Student: What is the target?

Tutor: A transcriptional regulator from a Desulfurococcaceae archaeon, possibly just one domain of it. The site is mostly helical, mixing hydrophobic patches with tyrosines and arginines.

Student: The target sequence is MSSVLELGYRYIIPSLRRRLVEILHEELKLGKIEIARKLGISPSAVSRYLNSERGAILDVSRVSPAVEEALRKLAEAVARGDLDHYAVEGELLRIALRAAASRSLCGYHSKYFGVDPARCGICSRLFSYLL

The starting 90-residue minibinder, our first baseline, is SSALAAEAEALKDEILSEMLALNRLAAYFEDQYEDPDAEIEVDDEDEDLMEMARSFRSKEEFDEYFRRQIAEQERMLEELLRLLDEIDNQ

Co-folded model of the target and the binder:
């Protein structure tokens, strides 16, 4: 339990935000200053995400097609101006919780934090309730 | 019982609120730590979080605060798990 939240805050959510920035800039063609404003971060933070200087330790969307799909839907909503940055951060948290609930992150728990894979079911049940 | 379910829902709402706040705080701290001259437009709703992010005198001080908040959230998750187990065993 103790390492699961640290994994989320330090590695999972930043990985999701990096992928979101990549989709907004490279596929939806938003400029860096517009992305910064829409996400409530600095333009230098946007550049760090795009250069893999932030959020690059894990690549969650590569191992979870469901995460990639959710991030693409979120990016479209951001580009349309449908969400303020508080709502964007809320959706990133919900995407992380869905990934944890679906057991998509069990490999990361075992590999990086030494968490017993048998405990993955406890995490799945708990995070499903938070959704 | 409905009392247990209500208690679990209240704890869930509190945990989610704390997760959102801590995640935003960490993002604000990282931004100002890596680029102290960066200008970030912060709504009135997050002025307190931004002020807190600026109040840390070092990365080590922030990391200590962050670990303490994570530990408290883990305690709350353990309590939620106990409530869910009790509900399941009704």
């Amino acid at each position: 339990m103790s390492s699961v939240l640290e994994l989320g805050y330090r590695y999972i959510i930043p990985s999701l935000r990096r992928r979101l920035v990549e989709i907004l800039h490279e596929e939806l063609k938003l400029g860096k200053i517009e992305i910064a404003r829409k996400l409530g971060i600095s333009p230098s933070a946007v550049s760090r995400y795009l250069n893999s200087e932030r959020g690059a330790i894990l690549d969650v969307s590569r191992v979870s097609p469901a995460v990639e799909e959710a991030l693409r839907k979120l990016a479209e909503a951001v580009a349309r101006g449908d969400l303020d940055h508080y709502a964007v951060e809320g959706e990133l948290l919900r995407i992380a919780l869905r990934a944890a609930a679906s057991r998509s992150l069990c490999g990361y728990h075992s590999k990086y934090f030494g968490v017993d894979p048998a405990r993955c079911g406890i995490c799945s049940r708990l995070f499903s309730y938070l959704l | 019982s409905s009392a247990l379910a209500a208690e679990a829902e209240a704890l869930k709402d509190e945990i989610l609120s704390e997760m959102l706040a801590l995640n935003r705080l960490a993002a604000y701290f990282e931004d100002q730590y890596e680029d102290p001259d960066a200008e970030i437009e912060v709504d009135d709703e997050d002025e307190d979080l931004m002020e807190m992010a600026r109040s840390f005198r070092s990365k080590e001080e922030f990391d200590e605060y962050f670990r303490r908040q994570i530990a408290e959230q883990e305690r709350m998750l353990e309590e939620l798990l106990r409530l869910l187990d009790e509900i399941d065993n009704q």

How are its variants judged?

Tutor: Every structure and effect here is computed, not measured. Mutations are made in the binder and kept only when the variant beats the baseline, the best design so far.

Student: If L16W/Q73W were built, would it beat the baseline?

Tutor: Probably not; it is predicted to fall far short. In helix 1, L16 only grazes the target, while tryptophan reaches target G90, L93, R94 and L97. In helix 3, W73 loses glutamine's hydrogen bond to target Y9. Contacts with target Y129 also thin, so the bulky rings may disturb the fit.

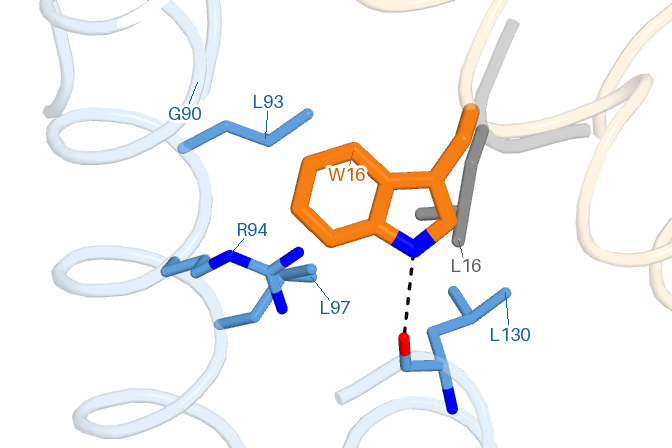
L16W beside target G90, L93, R94, L97 and L130, with the old side chain gray, the new orange and the target blue. Throughout, dashed lines are the polar contacts of just the one model drawn; a bond that most other predictions lack is treated as absent in the text.

Student: Would L22F/D63E loosen the grip?

Tutor: No, the modelled grip stays about the same. Phenylalanine in helix 1 leans on target Y9 as leucine does, and glutamate in helix 3 preserves the salt bridge to target R10.

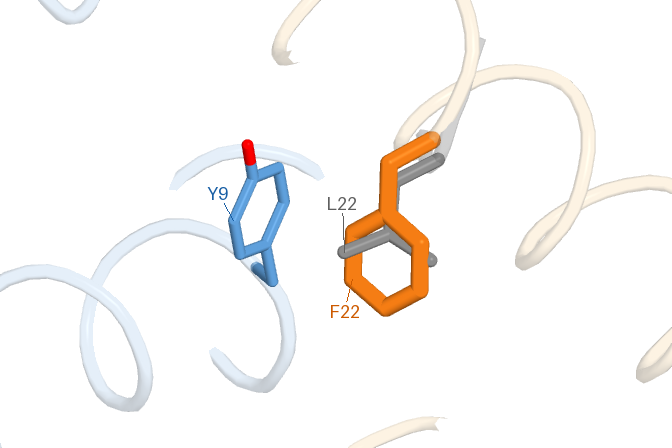
L22F beside target Y9.

Student: Does L22Y/E74Q leave binding unaffected?

Tutor: Essentially, yes, as predicted. Binder Y22 still meets target Y9. In helix 3, Q74 gives up target L5 for M1 and hydrogen bonds to S2, at a chain end that may be too mobile to reward them.

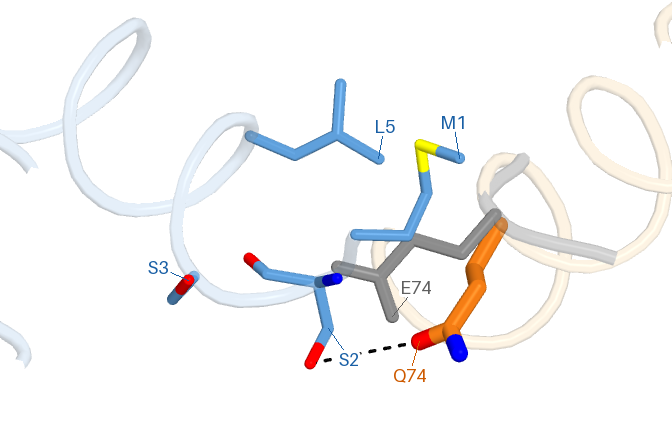
E74Q near target M1, S2, S3 and L5.

Student: Is complex formation favored or disfavored by N23L/D85M?

Tutor: Neither, in the prediction. In helix 1, L23 trades asparagine's hydrogen bond to target E89 for hydrophobic contact with target L93. In helix 3, M85 forfeits a salt bridge to target R125, perhaps tolerable because binder D88 supplies another.

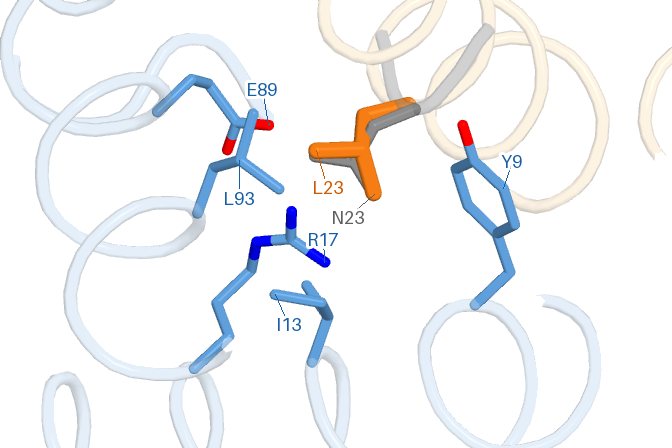
N23L among target Y9, I13, E89 and L93.

Student: Is binding gained or reduced with E34A/K59R?

Tutor: Gained, by prediction, so this becomes the baseline. In helix 1, A34 loses glutamate's salt bridges to target R48 and R54 but still touches R48, which now pairs with binder D31. In helix 3, K59 sits near the likewise positive target R10, whereas R59 makes no lasting contact. Relieved repulsion or the new pairing could explain it; neither mutation is tested alone.

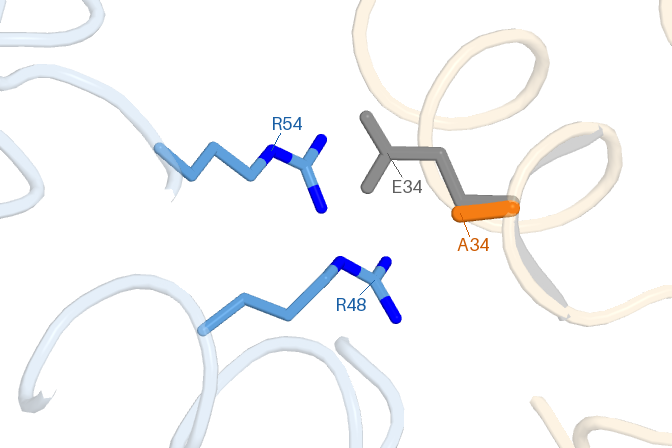
E34A near target R48 and R54.

Student: Would N23Y/L84D outdo that baseline?

Tutor: Probably not; predicted binding is far weaker. Binder Y23 retains contact with target Y9, I13 and E89. In helix 3, D84 replaces a backbone hydrogen bond to target R125 with a salt bridge, but puts charge against target Y129. Binder E9 and K12 lose their hydrogen bonds to that tyrosine, a plausible cost.

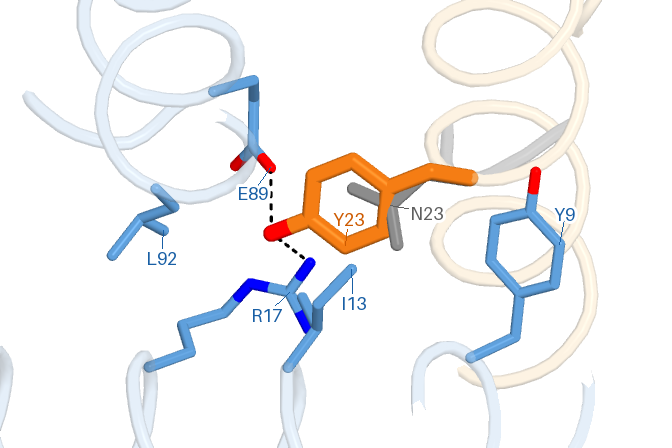
N23Y among target Y9, I13, R17 and E89.

Student: Would L20M/D85M lose grip?

Tutor: No, the computed grip holds about level. In helix 1, methionine keeps leucine's hydrophobic contact with target L93 and adds G90. Binder M85 again drops the salt bridge to target R125.

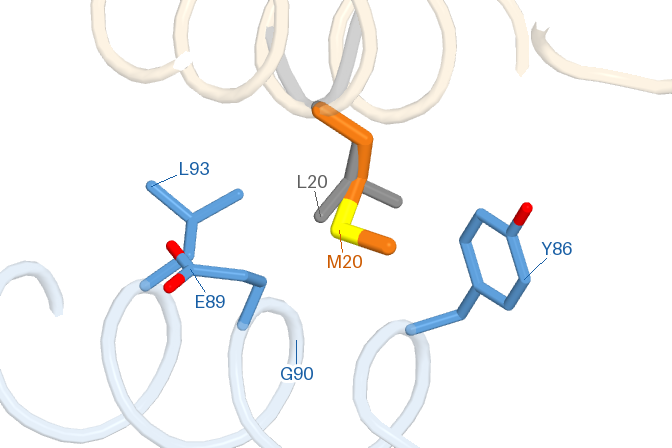
L20M near target Y86, E89, G90 and L93.

Student: Is binding unaffected by E9L/D31K?

Tutor: No, it is predicted to drop sharply. Both sit in helix 1. L9 loses glutamate's hydrogen bonds to target Y129. K31 loses aspartate's hydrogen bonds to target S42 and salt bridge to R48, touching G40 instead. Lysine presumably suits an arginine neighbor poorly, though either mutation could be responsible.

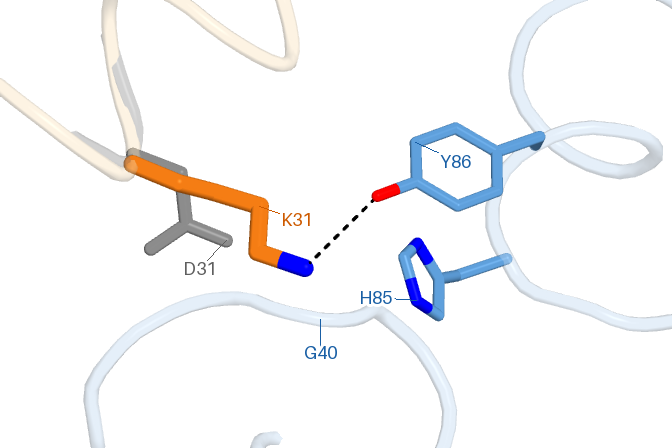
D31K near target G40, H85 and Y86, with the old binder overlaid on the new pose.

Student: Does N23Q/D43G favor or disfavor the complex?

Tutor: The prediction favors it, making this the new baseline. The longer Q23 keeps asparagine's contacts and adds a hydrogen bond to the backbone of target E89. In the binder's loop, G43 largely gives up aspartate's hold on target Y86, which binder E45 now touches. Extra reach or a more pliable loop might help.

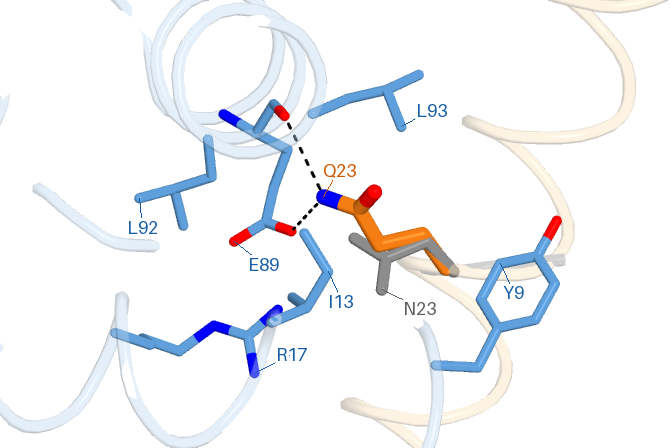
N23Q among target Y9, I13, E89 and L93.

Student: Is binding gained or reduced with K12R/L84R?

Tutor: Neither; predicted binding barely moves. In helix 1, R12 shifts lysine's hydrogen bonding from the backbone of target Y129 to L130 and L131. Binder R84 loses the backbone bond to target R125 but still lies against Y129, so leucine seems replaceable there.

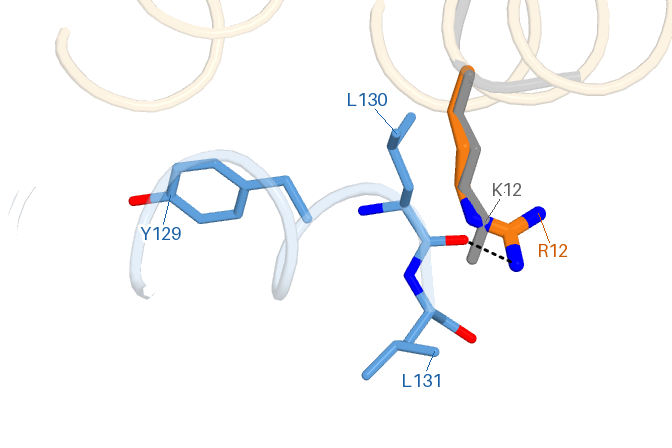
K12R beside target Y129, L130 and L131.

Student: Would A27K/I40V beat the baseline?

Tutor: Probably not; they are predicted to be even. In helix 1, alanine scarcely reaches the target, while K27 touches target R17, I41 and E89 and hydrogen bonds to the L39 and G40 backbone. In the loop, V40 keeps target I41 and S42 and adds G40. Why the extra contacts bring nothing is unclear.

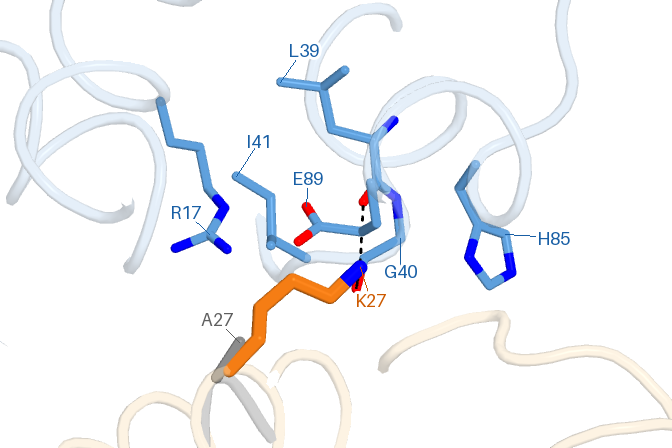
A27K near target R17, L39, G40, I41 and E89.

Student: Would E30P/E74N loosen the grip?

Tutor: Yes, the modelled grip loosens. Binder position 30 hardly meets the target either way, but proline may distort helix 1, and neighboring D31 loses its bonds to target S42. Binder N74 also leaves target S3 and L5 for M1 and S2.

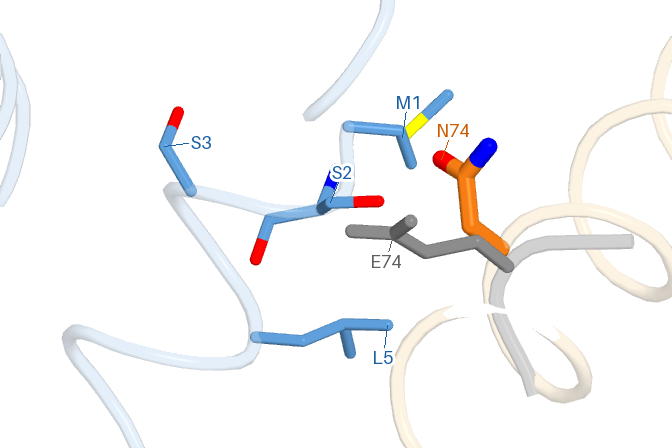
E74N near target M1, S2, S3 and L5.

Student: Does F66L/E78A leave binding unaffected?

Tutor: Yes, predicted binding is essentially unchanged. In helix 3, leucine covers target Y9 and R10 as phenylalanine does, and position 78 has no consistent target contact before or after.

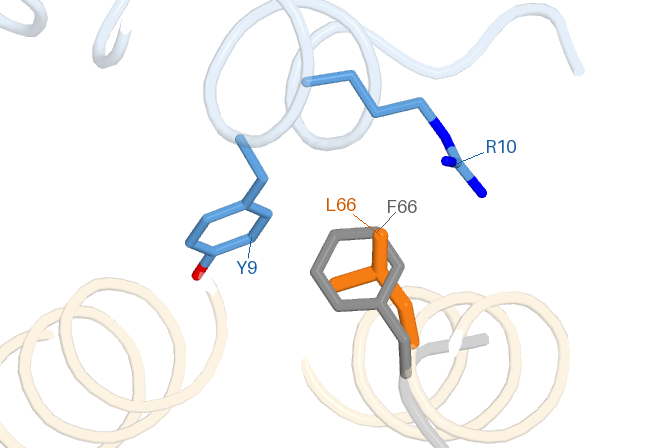
F66L beside target Y9 and R10.

Student: Is the complex favored or disfavored by A34S/F66L?

Tutor: Neither, as computed. Binder S34 touches target R48 just like alanine, and L66 again keeps target Y9 and R10, suggesting no ring is needed.

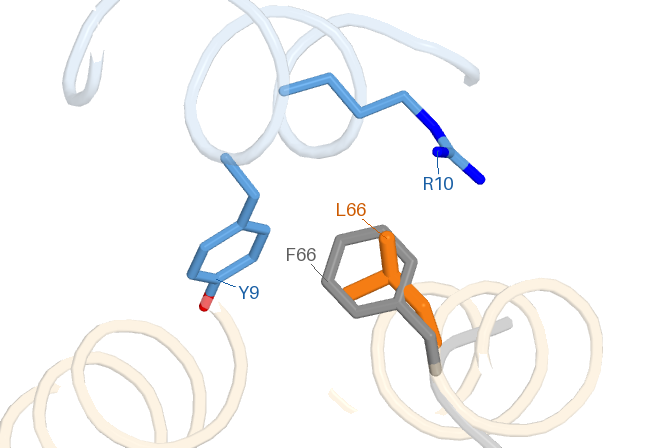
F66L next to target Y9 and R10.

Student: Is binding gained or reduced with Q73M/E74I?

Tutor: Neither, by prediction. Binder M73 loses the hydrogen bond to target Y9 but rests against it and L5, so hydrophobic contact may compensate. Binder I74 moves from target S3 and L5 to M1 and S2.

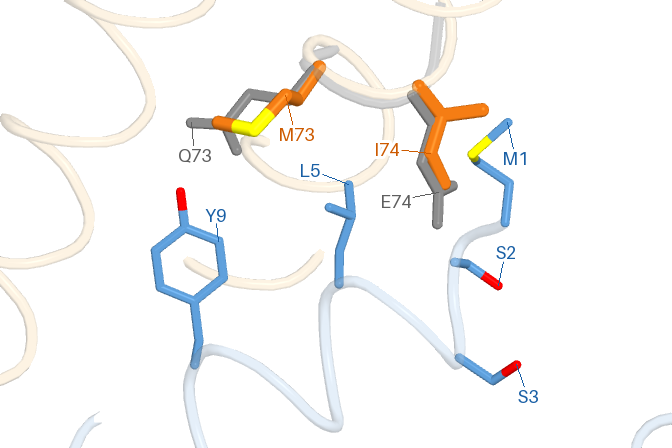
Q73M and E74I near target M1, S2, S3, L5 and Y9.

Student: Would E18H/L80M bind better than the baseline?

Tutor: Probably not; a tie is expected. In helix 1, E18 only brushes target Y9, and histidine makes no persistent contact. In helix 3, methionine preserves leucine's hydrophobic fit against target L126 and Y129.

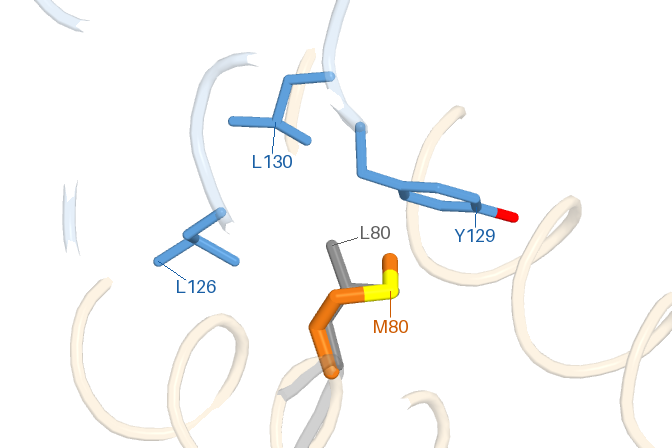
L80M beside target L126, Y129 and L130.

Student: Would Q23Y/D31A lose grip?

Tutor: Yes, the predicted grip is far looser, and the binder cannot be placed reliably, so its new contacts are unknown. Alanine cannot reproduce aspartate's side-chain bonds to target S42 and R48, and tyrosine may be too bulky where glutamine meets target E89.

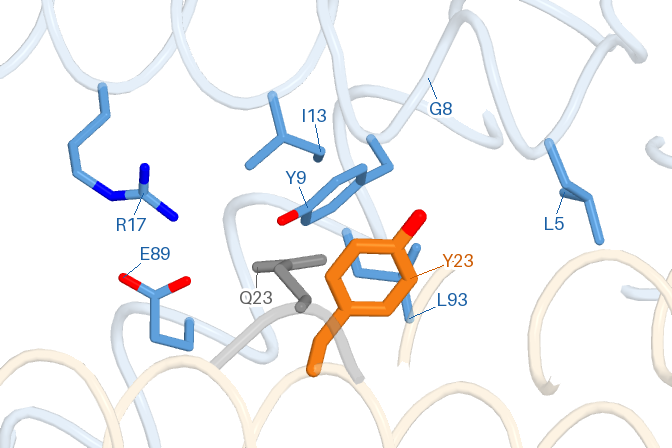
Q23Y near target Y9, I13, R17, E89 and L93.

Student: Which design comes out best overall?

Tutor: The one carrying N23Q/E34A/D43G/K59R, with a confidently modelled interface and better predicted binding than the start: SSALAAEAEALKDEILSEMLALQRLAAYFEDQYADPDAEIEVGDEDEDLMEMARSFRSREEFDEYFRRQIAEQERMLEELLRLLDEIDNQ

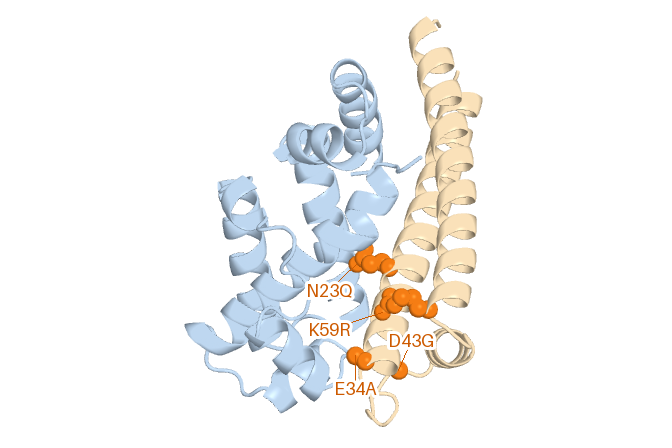
The final complex, target pale blue and binder pale orange, with side chains that differ from the start as orange spheres.

Student: So what does this target want from a binder?

Tutor: The predictions favor hydrophobic side chains at binder positions 20, 22, 66, 70, 77 and 80, covering target L5, Y9, L93, L126 and Y129. The conservative swaps tried among them change little.

They also favor keeping polar anchors: binder D31 with target S42 and R48, Q23 with target E89, E9 and K12 near target Y129, and an acid at 63 facing target R10. A small residue at 34, glycine at 43 and arginine at 59 belong to the improved variants.

Treat tyrosine at 23 and replacement of D31 with most suspicion, since each appears twice, always with a large predicted loss. Be wary also of tryptophans at 16 and 73, leucine at 9, aspartate at 84 and proline at 30. All mutations come in pairs, so individual credit and blame remain inferences.